# Reading a minibinder's interface with guanylate kinase

The target is a guanylate kinase from the PVC group of bacteria, an enzyme that transfers phosphate from ATP to GMP.

Target sequence: MITPSWKPMIFIVSAPSGAGKTTLCDRLQAEFKSLHYAVTATTRAPREGEVDGKSYYFLTREDFERRLSEGRFLESALVHGHRYGSPRDPVEQALKDGKDVLMNLDVQGAASVRDYVARLPMGDRLKREVVDIFVVPPSLEVLQNRLLKRGKDSQEVIERRLKQAEEEISHWREYRYMVVNDDLAEAYDNMRAIILAERHRISNRAEDRYE

Starting minibinder, 94 residues: QEELTARDRQELAFLEFKREYLKRKNSKKVQRALQRLYNNDFDGPDDNAAYDDDGDLYRAGYQSTDYDDEYYEVVRLFFDYLRSGDLAAVLASL

Co-folded model of the target and the binder:
Amino acid sequence: MITPSWKPMIFIVSAPSGAGKTTLCDRLQAEFKSLHYAVTATTRAPREGEVDGKSYYFLTREDFERRLSEGRFLESALVHGHRYGSPRDPVEQALKDGKDVLMNLDVQGAASVRDYVARLPMGDRLKREVVDIFVVPPSLEVLQNRLLKRGKDSQEVIERRLKQAEEEISHWREYRYMVVNDDLAEAYDNMRAIILAERHRISNRAEDRYE
Amino acid sequence: QEELTARDRQELAFLEFKREYLKRKNSKKVQRALQRLYNNDFDGPDDNAAYDDDGDLYRAGYQSTDYDDEYYEVVRLFFDYLRSGDLAAVLASL
Repeated sequence: MITPSWKPMIFIVSAPSGAGKTTLCDRLQAEFKSLHYAVTATTRAPREGEVDGKSYYFLTREDFERRLSEGRFLESALVHGHRYGSPRDPVEQALKDGKDVLMNLDVQGAASVRDYVARLPMGDRLKREVVDIFVVPPSLEVLQNRLLKRGKDSQEVIERRLKQAEEEISHWREYRYMVVNDDLAEAYDNMRAIILAERHRISNRAEDRYE
Repeated sequence: QEELTARDRQELAFLEFKREYLKRKNSKKVQRALQRLYNNDFDGPDDNAAYDDDGDLYRAGYQSTDYDDEYYEVVRLFFDYLRSGDLAAVLASL
């Protein structure tokens, strides 16, 4: 049996709030054992149930800032007084181990990773194909109805989330793929198809069969 | 001719899936796995970008628990059910 090979890739998934990407990413993790989830670093204190090195890498502000100044994050952001970032070293190690990497990022984080990788010299282990996927609801009306049906959020929170979602969706042209999440199984089938197709792209093959 | 939304149909499918799953495998870890899946898709926004007390987004974290194996099996089988529509066949391995 001949096992096909490909160069490991970086997959970025972004979605506006309420678009339903959590279960889709969890389903990808359930199917693809060769898919490494990129754990985010934060200066925020752990909440109940969160585990260091698994939920986040929980760093002190000083340690985070030191690593940032050393260029050790693929992307970082300041969100409500706390730093968040995607550490380079675990992503590089996963690619070295032959695993594709799944990065769950907002629109700004996705753009930062694209820029970071684009600026790397040829031959850098992180100089890999970046395949970015934007998951969207069928419409903003559907998204609004999902948020209202929950009844868990205040009117102010719902309005803020819709405004943020609209702004995030305006960046859809920055992504290579869009997946509409209305039917979960169909949305997953489309995400799965993207991953499988990218593994077969000729430019992404570690192939010496015809040399 | 009142038609349910896709989300309404999927929530009904989940509730039937849960009922039949628990008849076959009903541990504390399985119950938590089913509850997590329900919460992610049907009891609120299901992005893993959490919100702070003011409702502002912060970056997503990965959830890892002592019931991860149960959770990922539940997720896989639920999607298999959504695809096939054959709940008994999907749950035959339990």

The site spans the target's A15–G20 loop, the following helix, a patch around L184, a basic stretch from R146 to R161, and strands near V79. Structures and outcomes alike are computed rather than measured, with each effect coming from a comparison of modelled interfaces.

Each step edits the reference, the best design so far. Residues belong to the binder unless marked as the target's.

## The helical face and central loop

Step 1. L37 grazes target T23, while F79 nestles among target T23, L24, R27, L184, A185 and Y188. What does L37->A/F79->L do?

Prediction: Binding is greatly reduced, so the start remains the reference. L79 keeps only target A185 and Y188, and A37 has no stable partner. Leucine probably underfills the pocket, though losing L37 may also matter.

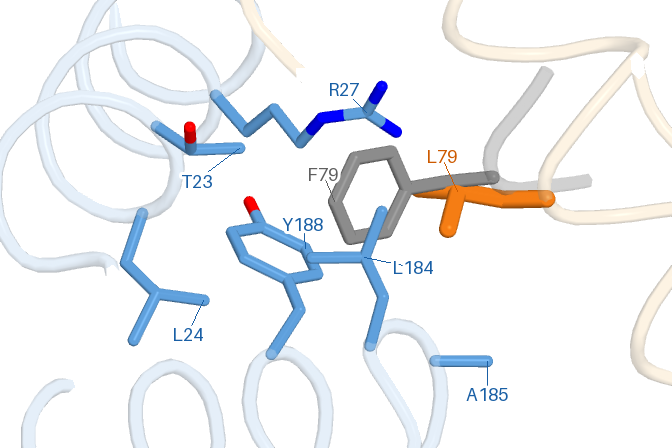
F79->L among target T23, L24, R27, L184, A185 and Y188, with the old side chain gray, the new orange and the target's residues blue. In every panel, a dashed line is a polar contact in that particular model; only those that persist from model to model count as bonds in the text.

Step 2. P45 rests against target L147, R150 and R161, N48 brushes target T22, and S64 meets target K54. How does P45->D/N48->D/S64->D fare?

Prediction: Binding is essentially unchanged. D45 forms salt bridges with target R150 and K152, D48 hydrogen-bonds to target S17 and G18, and D64 disengages. New polar contacts may offset lost packing.

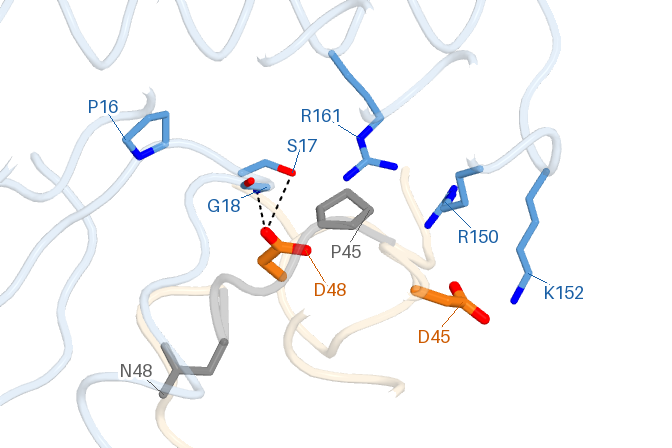
P45->D/N48->D near target S17, G18, R150 and K152, with the old binder overlaid on the new pose.

Step 3. D43 pairs with target K152, and its backbone bonds to target R150. What if it changes along with the proline, in D43->N/P45->D?

Prediction: The effect is neutral. N43 only skims target R150, while D45 bridges to target R150 and K152. The acid seems able to serve from either position.

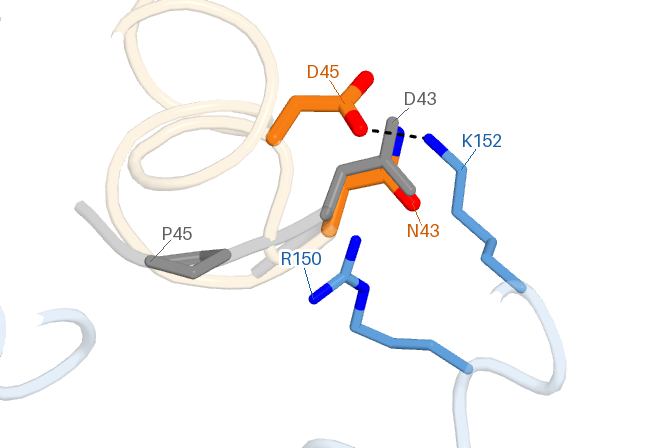
D43->N/P45->D beside target R150 and K152, with the old binder overlaid on the new pose.

Step 4. D46 lightly touches target G18, T22 and R150, and N48 grazes that same threonine. What follows from D46->E/N48->D?

Prediction: Binding stays about level. E46 gains a salt bridge to target R150, without evident benefit, and D48 brushes target R47 and Y56.

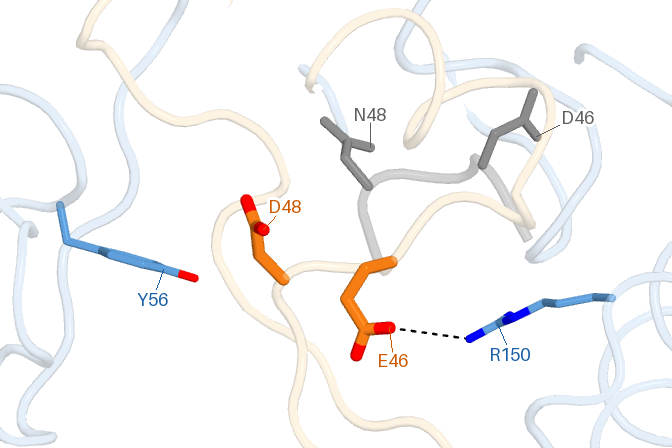
D46->E/N48->D near target Y56 and R150, with the old binder overlaid on the new pose.

Step 5. N48 skims target T22, Y71 hydrogen-bonds to target D26, and L82 leans on target L184. What about N48->Q/Y71->F/L82->V?

Prediction: The effect is strongly negative. The variant cannot be placed reliably on the target, so its contacts cannot explain the loss.

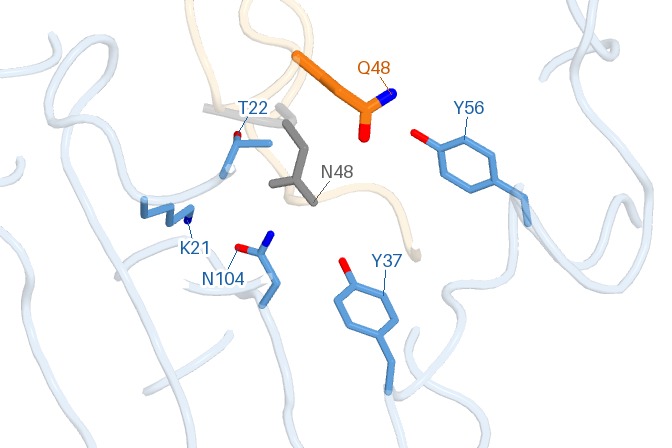
N48->Q near target K21, T22 and Y56, with the variant overlaid on the reference pose.

## The strands and neighbouring contacts

Step 6. The backbone of D47 bonds to target T22, and Y58 lies against target V79. How does D47->E/Y58->A compare?

Prediction: Binding is about the same. E47 loses its partner, but A58 still reaches target V79. New hydrogen bonds from D52 to target H80 and from D66 to target S55 may compensate.

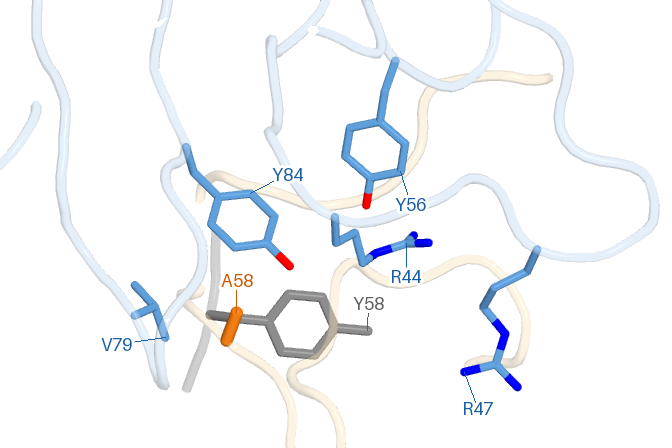
Y58->A near target R44, R47 and V79.

Step 7. P45 sits against target L147, R150 and R161, and Y71 bonds to target D26. What does P45->I/Y71->M bring?

Prediction: Little changes. I45 keeps proline's partners, while M71 scarcely reaches target D26, which now pairs with binder R36. The tyrosine's hydrogen bond appears replaceable.

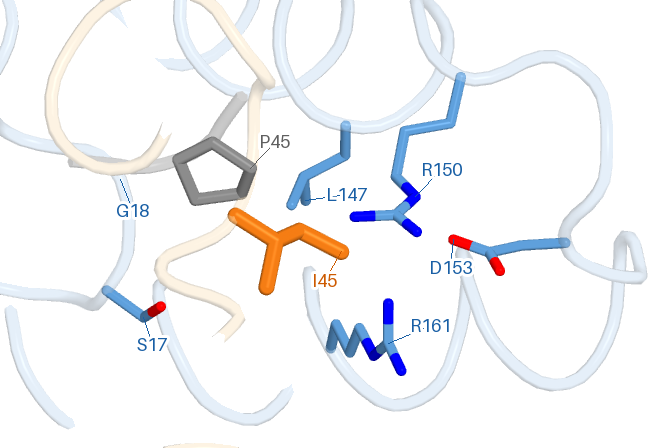
P45->I beside target L147, R150 and R161.

Step 8. R76 lies along target R27. What happens when it changes with that same proline, in P45->S/R76->K?

Prediction: Binding is effectively unchanged. K76 retains its contact, and S45 only grazes target R150 and R161, suggesting that packing at position 45 contributes little.

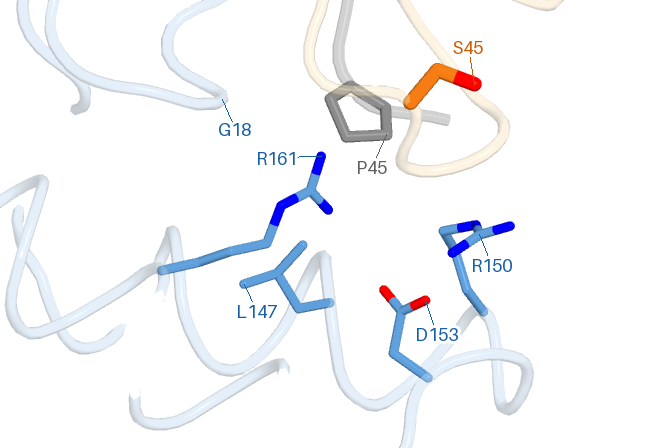
P45->S beside target L147, R150 and R161.

Step 9. D52 brushes target R47 and H80, and Y58 touches target V79. Where does D52->F/Y58->F lead?

Prediction: The net effect is neutral. F52 settles against target R161 while F58 loses steady contact, perhaps an even trade.

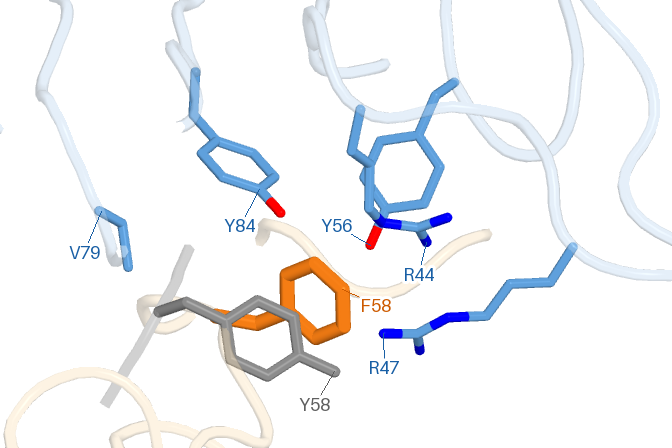
Y58->F near target R44, R47 and V79.

## The first two helices and their surroundings

Step 10. Q10 hydrogen-bonds to the backbone of target D182 and L184, and D41 to target T23. What is the effect of Q10->M/D41->Y?

Prediction: Binding is sharply reduced. M10 hardly reaches target L184, and Y41 presses on target T23 and L184 without a hydrogen bond. Methionine's lack of an amide, tyrosine's bulk, or both could be responsible.

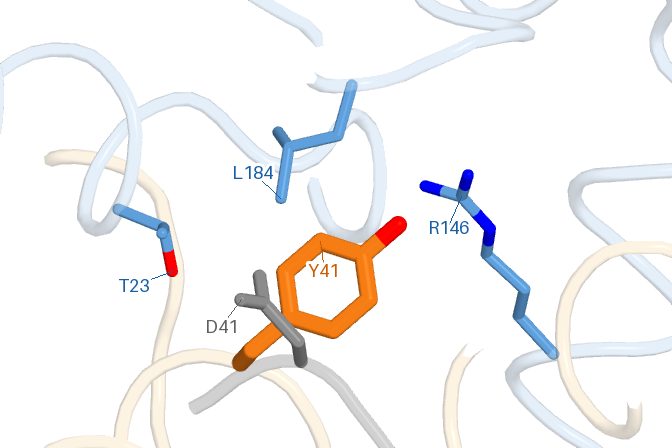
D41->Y near target T23, R146 and L184.

Step 11. R7 lies against the similarly charged target R146, and A49 has no stable partner. How does R7->F/A49->Y fare?

Prediction: Binding is greatly improved, and this becomes the reference. F7 rests on target R146, while Y49 touches target V79 and hydrogen-bonds to target D106. The pose shifts: D46 bonds to target K21 and T22, D47 pairs with target R161, and R59 loses its bridge to target D106. Relieved repulsion and a filled gap may both contribute, but neither edit is tested alone.

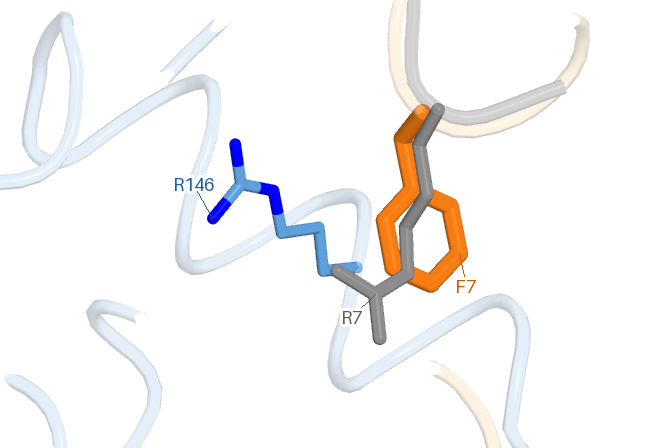
R7->F beside target R146.

Step 12. D53 grazes target R47, D56 hydrogen-bonds to target H80, and the G61 backbone bonds to target Y56. What does D53->S/D56->L/G61->Q do?

Prediction: The effect is negative. S53 makes no lasting contact, L56 touches target H80 without bonding, and Q61 adds a hydrogen bond to target T40. The binder shifts and D46 loses its bonds to the backbone of target G20 and K21, so the losses plausibly outweigh the gains.

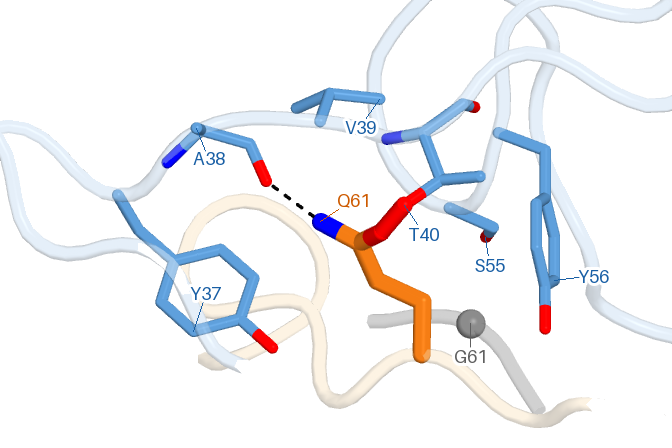
G61->Q near target T40, S55 and Y56.

## Along the target's K21–A30 helix

Step 13. L37 lightly contacts target T23, and R76 rests on target R27. What comes of L37->N/R76->Y?

Prediction: Binding is much reduced. Y76 still meets target R27 and N37 has no steady partner, while N40 loses target T22 and D46 loses target G20. Both variants lacking L37 fare badly, so it may support the binder's second helix, though neither isolates it.

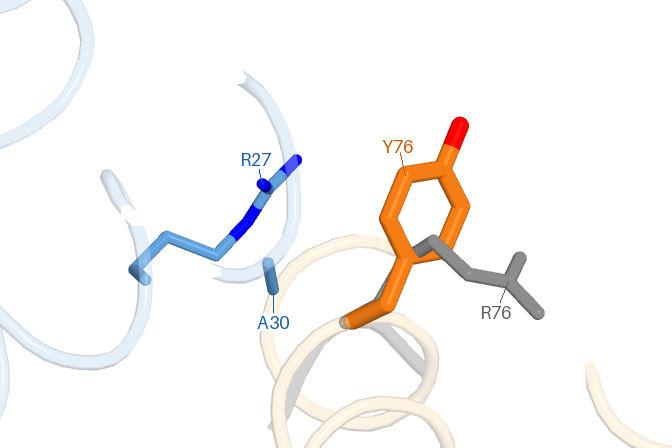
R76->Y beside target R27 and A30.

Step 14. D41 bonds to target T23, D66 has no stable contact, and Y72 covers target D26, Q29 and A30. How does D41->A/D66->E/Y72->L compare?

Prediction: The effect is positive, and all three edits join the reference. A41 touches target T23 and bonds to it through its own backbone, E66 grazes target K54, and L72 keeps target Q29 and A30. Hydrogen bonds also appear from N40 to target T23 and from Y62 to target D26. Smaller side chains at 41 and 72 may let the binder settle closer.

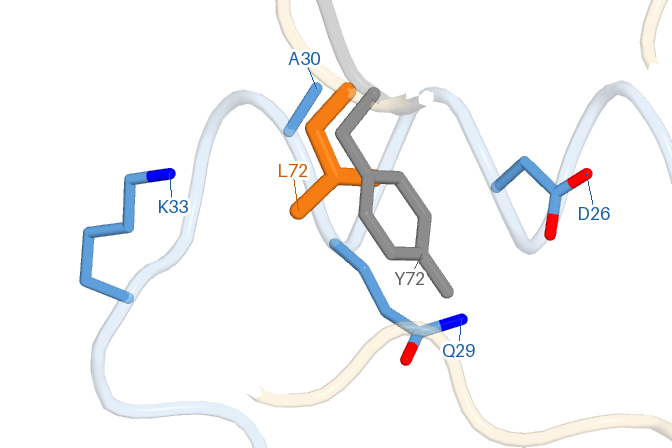
Y72->L near target D26, Q29, A30 and K33.

Step 15. A6 touches target D182, L72 meets target Q29 and A30, and F79 fills the pocket between target L24 and Y188. What about A6->K/L72->T/F79->E?

Prediction: The effect is strongly negative. K6 pairs with target D182, and T72 keeps only target A30. E79 bridges to target R27 but gives up the rest of the pocket and sits near the acidic target D189. Salt bridges seem a poor substitute for aromatic packing here.

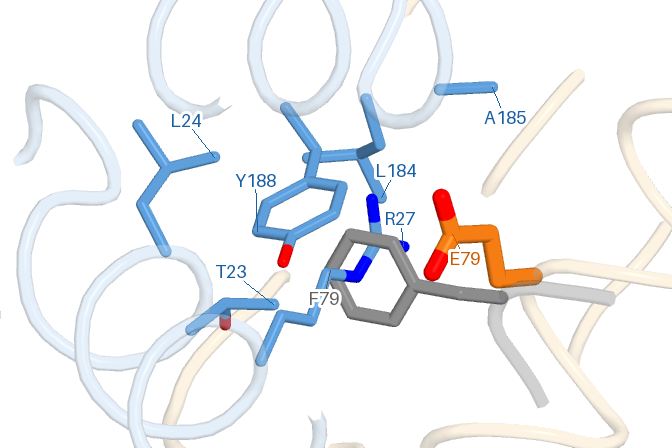
F79->E among target T23, L24, R27, L184, A185 and Y188.

Step 16. N40 hydrogen-bonds to target T23 and D26, and N48 now bonds to target A15, S17, K21 and E168. What follows from N40->A/N48->D?

Prediction: Binding holds roughly steady. A40 keeps the backbone bond to target T23. D48 pairs with target K21 but lies near target E168, so attraction and repulsion may cancel.

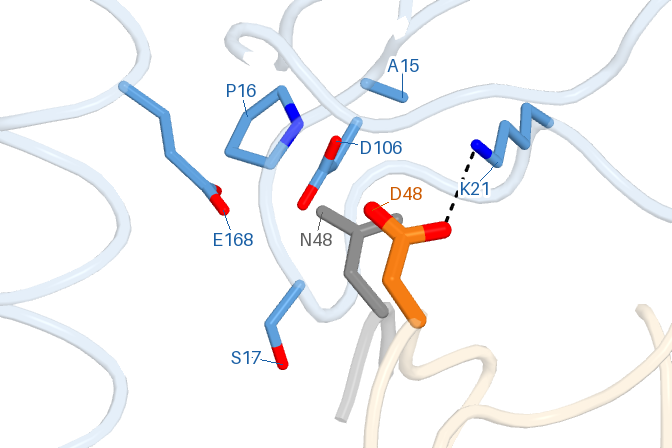
N48->D near target S17, K21, D106 and E168.

Step 17. E66 skims target K54, and D68 has no regular partner. What does E66->D/D68->H do?

Prediction: Binding is practically unchanged. D66 makes no steady contact and H68 only brushes target Q29, consistent with both lying at the rim.

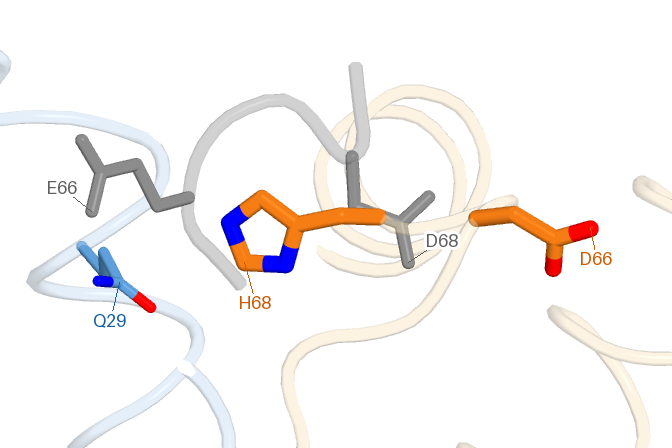
E66->D/D68->H with target Q29, the old binder overlaid on the new pose.

## The whole interface

The best design is the reference from step 14, carrying R7->F/D41->A/A49->Y/D66->E/Y72->L. Its interface is modelled with confidence, and its predicted binding is greatly improved over the start.

Final sequence: QEELTAFDRQELAFLEFKREYLKRKNSKKVQRALQRLYNNAFDGPDDNYAYDDDGDLYRAGYQSTEYDDEYLEVVRLFFDYLRSGDLAAVLASL

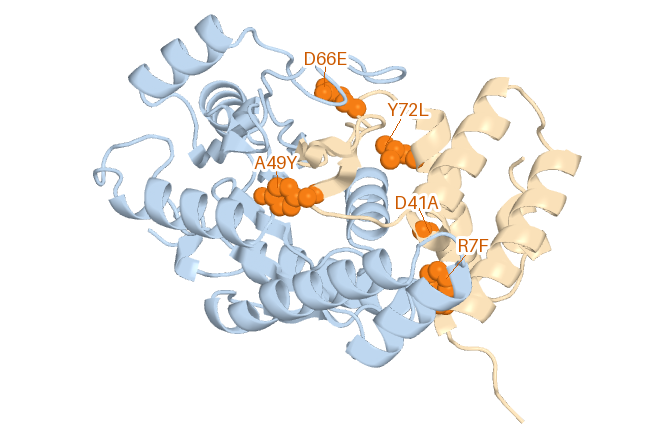
The final complex, with the target pale blue, the binder pale orange and side chains that differ from the start as orange spheres.

The predictions favor an aromatic ring at binder position 79, filling the pocket lined by target L24, L184, A185 and Y188. They also favor an uncharged ring at 7 against target R146, a tyrosine at 49 reaching target V79 and D106, and an amide at 10 for the target backbone near D182. In the best pose, D46 bonds to the backbone of target G20 and K21, while a small residue at 41 and leucine at 72 fit the adjoining target helix. Since the edits come in groups, these individual roles are inferences.

Positions 45, 58 and 66 tolerate several side chains. The predictions argue against shrinking or charging F79, replacing L37 with a small or polar residue, adding bulk at 41, and gaining outlying contacts at the expense of D46's hydrogen bonds.